# Fitting a nanobody to Trichinella glutaredoxin-2

A protein surface that mixes greasy side chains with charges and exposed backbone poses a chemical problem: a binder must push water off the nonpolar parts without leaving polar groups stranded. Our site on glutaredoxin-2 from Trichinella is such a surface, built mainly from helices and neighbouring strands.

Target sequence: MGSAVSRKNMNVVLQEQLAKDPVVIYSKSTCPACIKTRQLLKDEKIPARFYELNQITGGNDIFKAVTSKTGWSTVPQIFICGKFVGGFSELLALQSAGFLSLMVNECYRDDLY

Starting nanobody: QVQLQESGGGLVQAGGSLRLSCAASGRTFSLKAMAWFRQTPGKEREFVAAIVLQGGFTLYADSVKGRLTISRGNAKNTVSLQMNVLKPDDTAVYYCAAHFTSGDEKFKYWGQGTQVTVSS

Folding the sequences together gives this model.
């Protein structure tokens, strides 16, 4: 039961993770940009799910799935409403534009039909 | 320096449609978001719609949701605002705005505006 089956399972895991929480960060606990991301979201009082890939079982396989999805090979990789928005510099730009809380609130809206 | 050029405004009857366009030029290297605002005489500028260039996330004011659609244009650093089922209350000068990574003020760069007039 090889890596192809494991990769399929990680893609399902990734899809479930991104659907479960409105803000999801794929992170490594010692990464400075990841630490800044955590602090920014805390200061904005935005609940967020951090997957610390260096601390969780299967973290390398999850990171491969995330990299395949986004084409990015670094952390943090930040998702809002299941959509990839980039890393810390992109998150900071959204906060400074006044969009960050509005984008997060869109995840909770019971839109249209 | 960054320049924004709006186009597509005009006079239209209620229920009609218009498509606005905005192109950003100049030093656009770190452009992160583009937005539309509108202003009627005697009122403050009001947010209409925005698009985040990484990932294409869109935001709308409640008053325009479902009728106006922001999207990327065909050319790089261009956005469009498709305006459908227009109402007289949509009459305003529409401004394009751009936001970059640096964070002292949101939406530092603005176009000259384009007039949209919706007759009843």
């Amino acid at each position: 039961m090889g890596s192809a089956v494991s990769r399929k399972n990680m893609n399902v895991v990734l899809q479930e993770q991104l659907a479960k929480d409105p803000v999801v960060i794929y992170s490594k606990s010692t990464c400075p940009a990841c630490i800044k991301t955590r602090q920014l979201l805390k200061d904005e009082k935005i609940p967020a799910r951090f997957y610390e890939l260096n601390q969780i079982t299967g973290g390398n396989d999850i990171f491969k799935a995330v990299t395949s999805k986004t084409g990015w090979s670094t952390v943090p990789q930040i998702f809002i409403c299941g959509k990839f928005v980039g890393g810390f510099s992109e998150l900071l730009a959204l906060q400074s534009a006044g969009f960050l809380s509005l984008m997060v609130n869109e995840c909770y809206r019971d839109d249209l039909y | 320096q960054v320049q924004l050029q709006e186009s597509g405004g005009g006079l239209v009857q209620a229920g009609g449609s218009l498509r606005l366009s905005c192109a950003a030029s100049g030093r656009t290297f770190s452009l992160k978001a583009m937005a539309w605002f509108r202003q009627t005489p005697g009122k403050e500028r009001e947010f209409v719609a925005a698009i985040v260039l990484q990932g294409g996330f869109t935001l709308y004011a409640d008053s325009v949701k479902g009728r106006l659609t922001i999207s990327r244009g065909n050319a790089k650093n261009t956005v469009s605002l498709q305006m459908n089922v227009l109402k007289p209350d949509d009459t305003a000068v529409y401004y394009c705005a751009a936001h970059f990574t640096s964070g002292d003020e949101k939406f530092k760069y603005w176009g000259q505006g384009t007039q949209v007039t919706v007759s009843s």

Every structure and outcome here comes from comparing computed models, and none is measured. Numbering runs sequentially along each chain rather than following an antibody scheme. Each mutant is made from the baseline, the best design so far, and compared with it.

At the start, the nanobody's CDR2 loop lies against the target's strands and its L94, F99, L102 and M103. CDR1 reaches target E90, while CDR3 meets target A93, S96 and A97.

## K32Y and T101E

Problem: Which way does binding move with K32Y and T101E?

Solution: Downward, in the prediction. Binder K32 forms a salt bridge with target E90 and rests on A93, while binder T101 only grazes that helix. Tyrosine cannot supply the positive charge, and glutamate adds a negative one nearby. Either could hurt, but the mutant has no reliable pose to inspect.

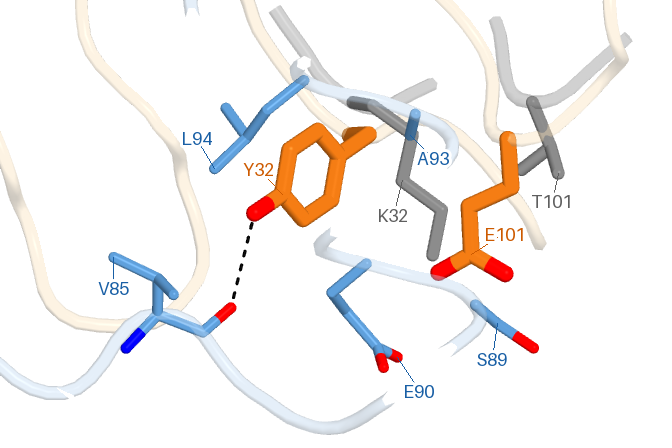
K32Y and T101E, with old side chains in gray, new ones in orange, and target residues including S89, E90 and A93 in blue. These views use one predicted model apiece and draw its polar contacts as dashes; some don't hold up in repeat predictions, and the text doesn't count them.

## F57E and L59I

Problem: Do F57E and L59I make a better or a worse binder?

Solution: A worse one is predicted. In CDR2, F57 lies against target I80, C81, K83 and M103, and binder L59 covers target F99, L102 and M103. The mutant cannot be placed with confidence. A charge in this largely nonpolar patch is a plausible cost, though the reshaped side chain at 59 may contribute.

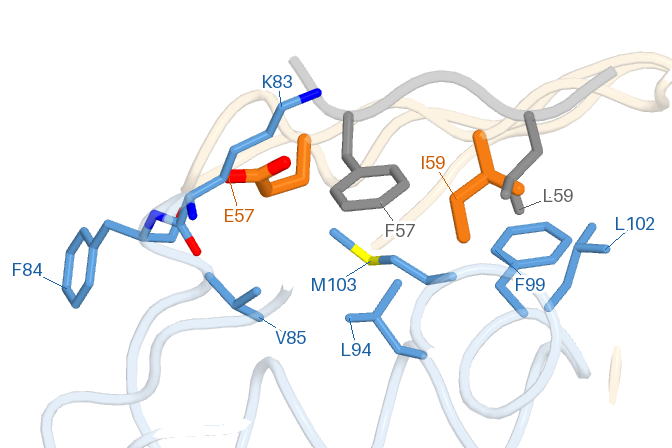
F57E and L59I beside target K83, F99, L102 and M103.

## G56R and L59G

Problem: Is the pair G56R and L59G enhancing, neutral or detrimental?

Solution: Detrimental to modelled affinity. Binder G56 has no consistent partner, whereas L59 touches three hydrophobic target residues. Glycine removes that side chain altogether, and arginine may constrain the loop at 56. With no dependable pose, both explanations remain inferences.

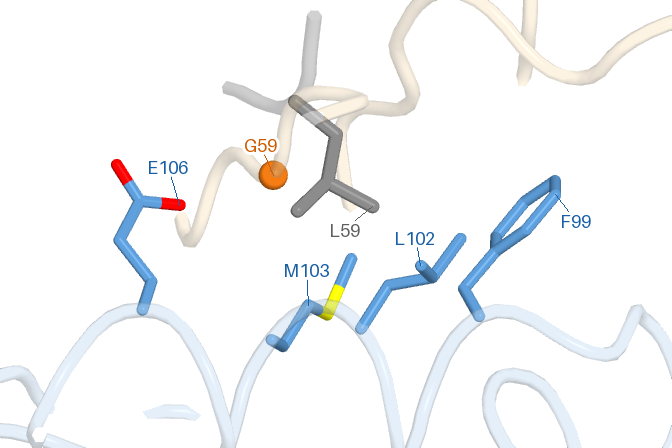
L59G with target F99, L102, M103 and E106.

## V52L and S102P

Problem: What happens to binding with V52L and S102P?

Solution: Predicted binding decreases. Binder V52 sits against target L94 and M103, and binder S102 brushes target S96. The longer leucine may crowd its neighbours, or proline may bend CDR3, but the mutant's placement is too uncertain to tell.

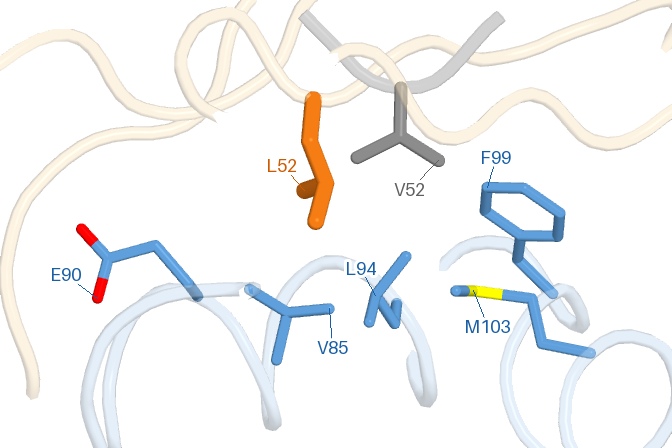
V52L among target V85, L94, F99 and M103.

## F57I

Problem: In which direction does F57I alone shift binding?

Solution: Computed binding deteriorates. The ring's contacts with target I80, C81, K83 and M103 give way to an uncertain pose. Isoleucine is also hydrophobic, so shape probably matters here: it branches right beside the backbone and has less reach.

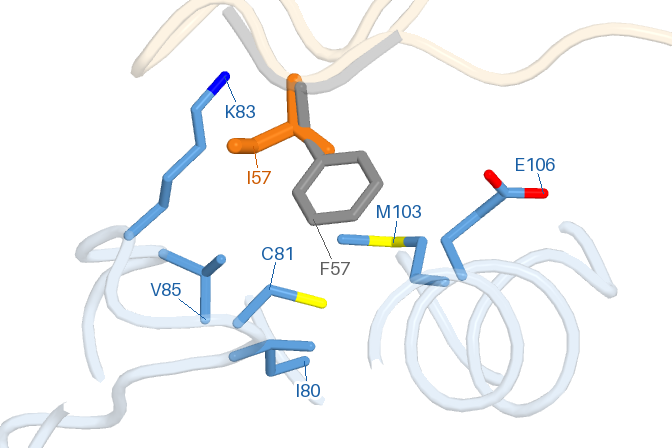
F57I, overlaid on the baseline pose, near target I80, C81, K83 and M103.

## K32E and F100L

Problem: Is the nanobody better or worse with K32E and F100L?

Solution: Worse, by prediction, and no convincing pose emerges. Binder F100 has no regular target contact, but K32 pairs with target E90. Reversing that charge would turn attraction into repulsion, which makes K32E the likelier cause, although it is not tested alone.

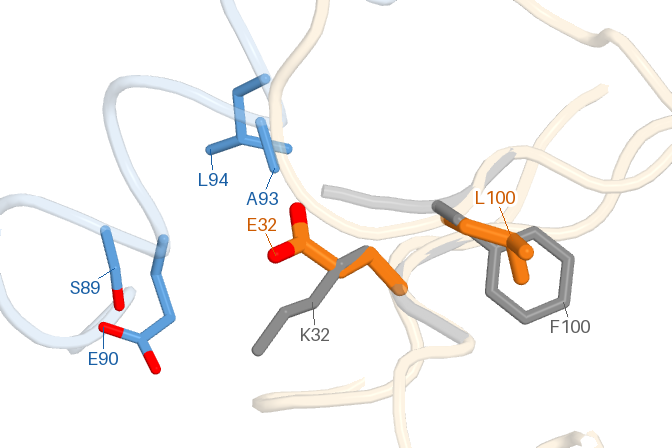
K32E and F100L, overlaid on the baseline pose, with target S89, E90, A93 and L94.

## L59F

Problem: How should we classify the effect of L59F on affinity?

Solution: As detrimental in the model. The binder's leucine fits against target F99, L102 and M103, while the phenylalanine mutant finds no trustworthy pose. A broad, rigid ring may be too much for that space. The starting design remains the baseline.

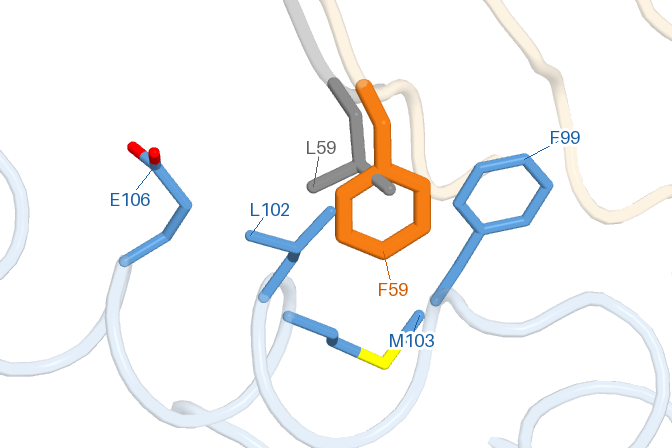
L59F facing target F99, L102 and M103.

## H99I

Problem: What does H99I do to binding?

Solution: Predicted binding increases greatly, and this mutant becomes the baseline. In CDR3, H99 touches target A93, S96 and A97, with hydrogen bonds to S96 and the backbone of A93. Isoleucine gives up those bonds, keeps the packing on both alanines and reaches target F99. Binder K32 also settles against target E90.

The likely lesson is that this spot rewards nonpolar contact. An interface hydrogen bond replaces one made with water, so its net value can be small.

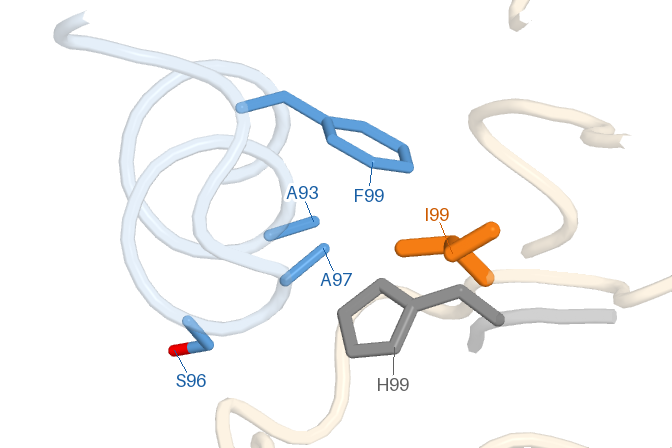
H99I against target A93, S96, A97 and F99.

## F57L and D104T

Problem: Do F57L and D104T move binding up or down?

Solution: Up, in the prediction, and both join the baseline. Binder L57 keeps the ring's contacts with target I80, K83, V85 and M103 but loses C81. Binder position 104 has no steady contact before or after. Elsewhere, binder V52 gains target V85, and binder D62 approaches the like-charged target E106. Leucine branches farther from the backbone than isoleucine and may fit more easily, but the contacts do not show which mutation helps.

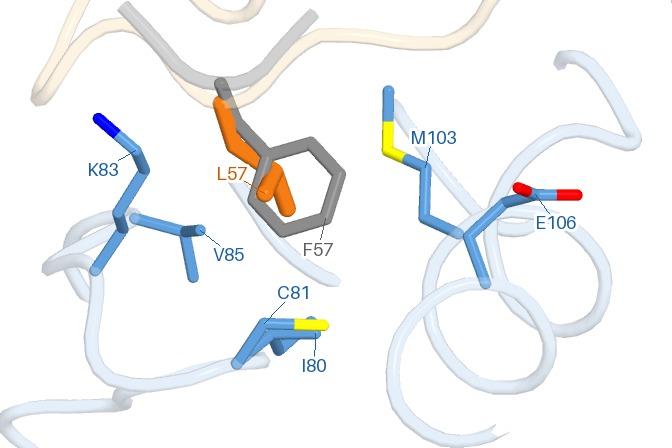
F57L beside target I80, C81, K83, V85 and M103.

## Q54T and F100V

Problem: Do Q54T and F100V give a stronger or a weaker binder?

Solution: A stronger one is predicted, and both are carried forward. Binder Q54 leans on target W72, F84 and V85. The shorter threonine keeps W72 and hydrogen bonds to the V85 backbone, while binder L57 loses touch with V85. Binder position 100 only skims target A93 in either form. Threonine may suit the exposed strand, though the credit belongs to the pair.

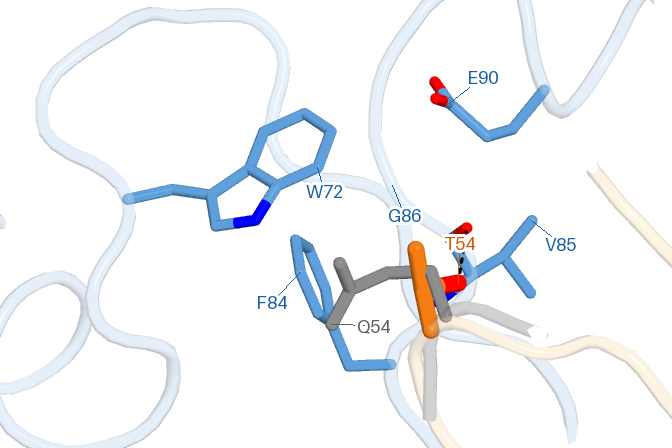
Q54T near target W72, F84 and V85.

## K106A

Problem: Is K106A enhancing, neutral or detrimental?

Solution: About neutral for predicted affinity, so the baseline stays. In CDR3, K106 rests on target A97, whereas alanine makes only glancing contact with L92, A93 and S96. Binder K32 gains a hydrogen bond to target S89, and binder T101 meets target A93. These gains may offset the loss of the binder's T54 hydrogen bond and some packing by its I99 and F107.

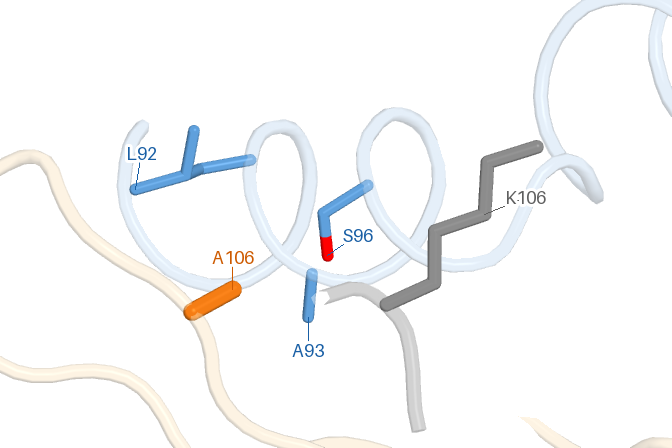
K106A with target L92, A93 and S96, the old binder overlaid on the new pose.

## A33L and L57M

Problem: How does binding respond to A33L and L57M?

Solution: Modelled binding falls sharply. Binder A33 scarcely reaches target L94, while leucine presses on both A93 and L94. Binder M57 keeps the partners of L57 and adds target V85, and binder K32 gains a bond to target S89. However, binder A35 loses target F99, binder I99 loses target A93, and the T54 hydrogen bond disappears. The added bulk may disturb the fit elsewhere even as it creates local contacts.

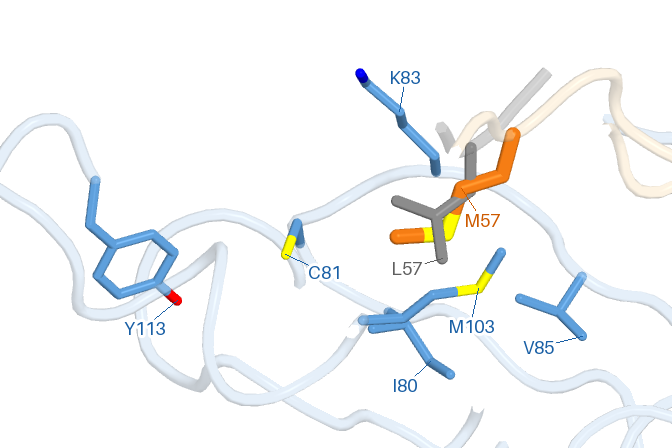
L57M among target I80, C81, K83, V85 and M103.

## A50R and T58I

Problem: Which direction does binding take with A50R and T58I?

Solution: Steeply downward, by prediction, with no reliable pose. Binder A50 sits directly against target F99, and binder T58 just grazes target M103. A long, charged arginine probably cannot fit where a methyl group meets an aromatic ring, though T58I may share the blame.

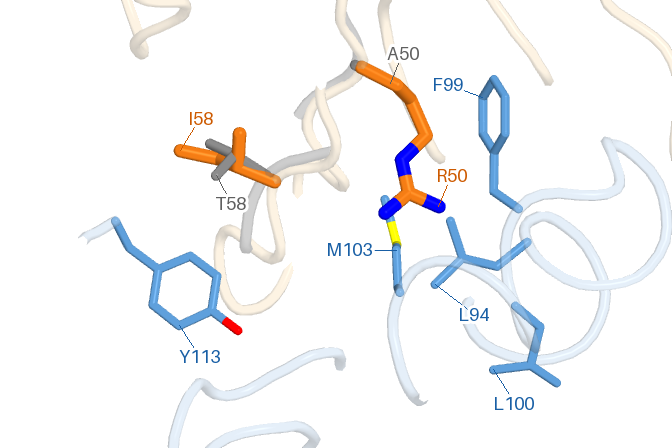
A50R and T58I, overlaid on the baseline pose, near target L94, F99 and M103.

## G55E and L57I

Problem: Do G55E and L57I leave us with a better or a worse binder?

Solution: A far worse one is predicted, and its placement is uncertain. Binder G55 makes a backbone-to-backbone hydrogen bond with target F84, which may depend on glycine's flexibility. Binder L57 covers target I80, C81, K83 and M103, where isoleucine has already fared poorly as a replacement for phenylalanine. Both mutations are suspects.

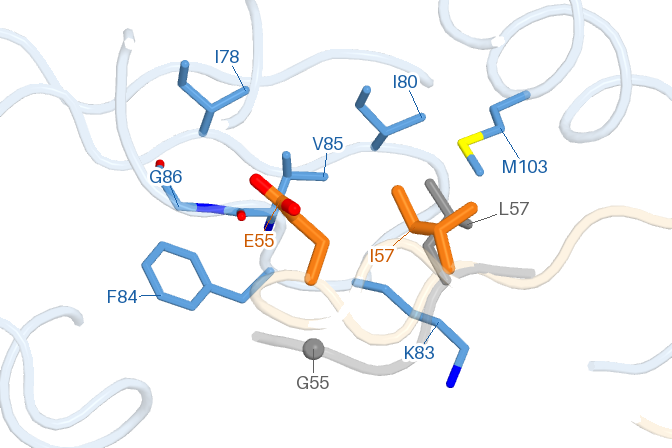
G55E and L57I, overlaid on the baseline pose, with target I80, K83, F84 and M103.

## G56E and K106Q

Problem: What kind of effect do G56E and K106Q have on affinity?

Solution: A roughly neutral one in the model, and neither is kept. Binder position 56 stays at the fringe of target K83. Binder Q106 retains the contact with target A97 and adds hydrogen bonds to S96 and the A93 backbone. Meanwhile, binder V52 and F107 lose target M103 and F99 respectively, perhaps cancelling any gain.

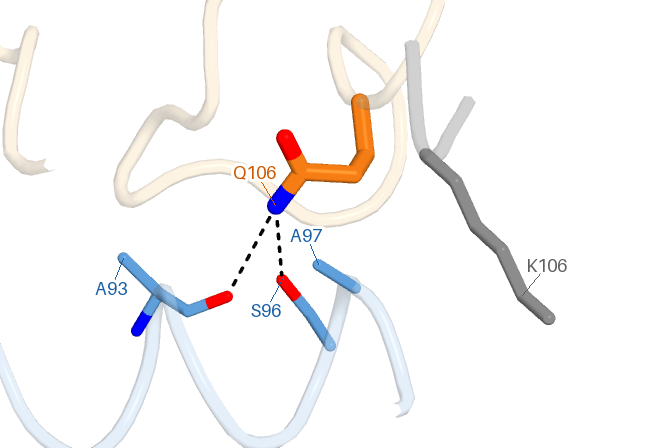
K106Q beside target A93, S96 and A97.

## A33G

Problem: What happens to binding with A33G?

Solution: Predicted binding stays about level, and the baseline holds. The binder loses alanine's faint contact with target L94, along with the hydrogen bond from its T54 to target V85. Neither appears essential.

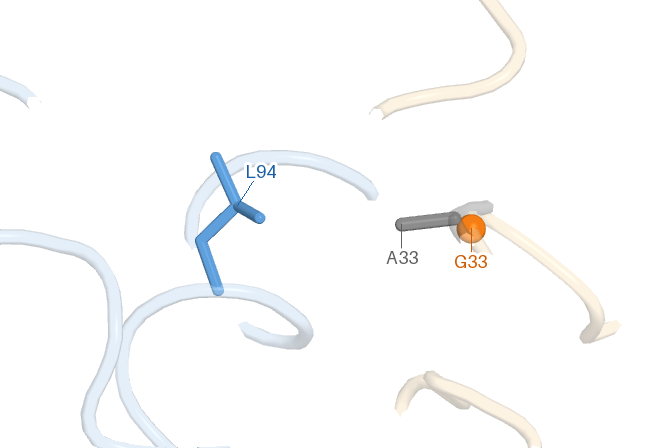
A33G next to target L94.

## I99F and F107Y

Problem: Which way, if any, do I99F and F107Y shift binding?

Solution: There is no clear shift in the prediction, so neither is adopted. Phenylalanine at binder position 99 keeps target A97 and F99 but loses A93. Binder F107 also touches target A97 and F99, whereas Y107 has no steady partner. The binder's T54 bond is lost, while its K32 and T101 rearrange around target S89 and L92, possibly compensating.

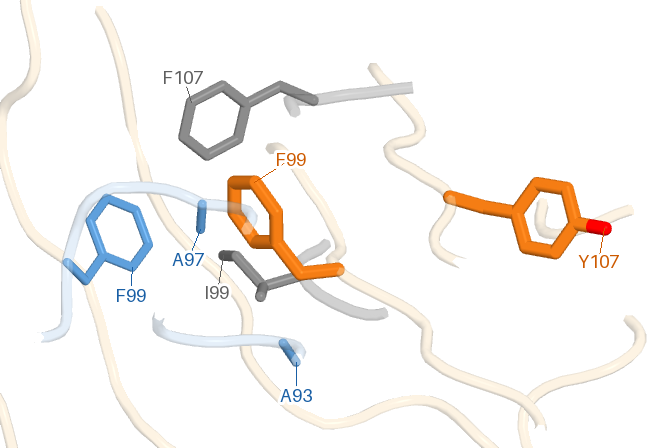
Binder mutations I99F and F107Y with target A93, A97 and F99.

## K106I

Problem: Does K106I make the binder better or worse?

Solution: Worse, as computed. The side chain moves from target A97 to L92, A93 and S96. The binder's T54 bond disappears, and its I99 and T101 lose target F99 and S89 respectively. Since alanine and glutamine are tolerated here, branched bulk seems a likelier problem than lost charge. K106A shares some of these losses, so the contacts explain the result only partly.

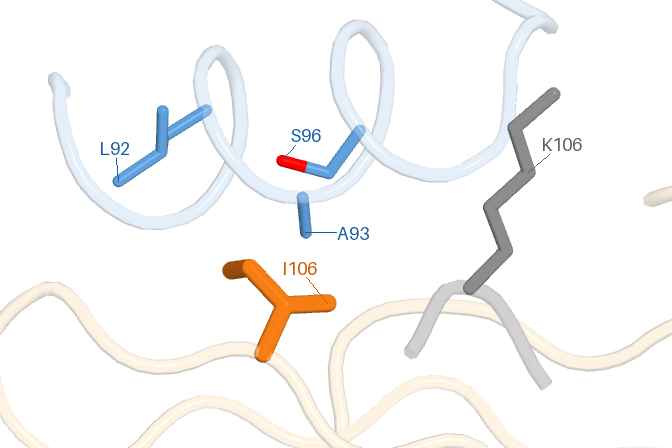
K106I with target L92, A93 and S96, the old binder overlaid on the new pose.

## What this target wants

The best design carries Q54T, F57L, H99I, F100V and D104T. It is predicted to bind far better than the start, with a confidently modelled interface.

Final sequence: QVQLQESGGGLVQAGGSLRLSCAASGRTFSLKAMAWFRQTPGKEREFVAAIVLTGGLTLYADSVKGRLTISRGNAKNTVSLQMNVLKPDDTAVYYCAAIVTSGTEKFKYWGQGTQVTVSS

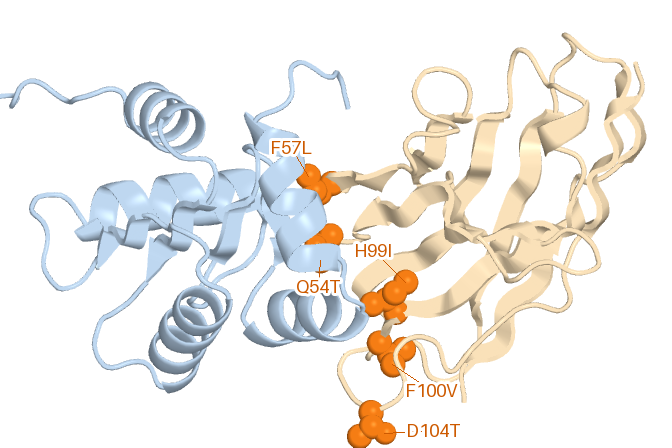
The final complex, with the target in pale blue, the binder in pale orange and side chains that differ from the start as orange spheres.

The predictions favor a close, nonpolar fit around target F99, supplied by binder A35, F47, A50, L59, I99 and F107. Replacing histidine with isoleucine at binder position 99 is the one gain traced to a single mutation. Binder V52, L57 and L59 extend this surface over target M103, with leucine the favored shape at 57 and 59.

Around that core, the favored design pairs binder K32 and K65 with target E90 and E106. Its small T54 and G55 meet the backbone of target V85 and F84, although the T54 bond appears dispensable.

The predictions argue against isoleucine at binder positions 57 and 106, and against phenylalanine at 59. Paired mutations also suggest keeping 33, 50 and 52 small, preserving the positive charge at 32 and the glycine at 55, and keeping new charges out of the hydrophobic core.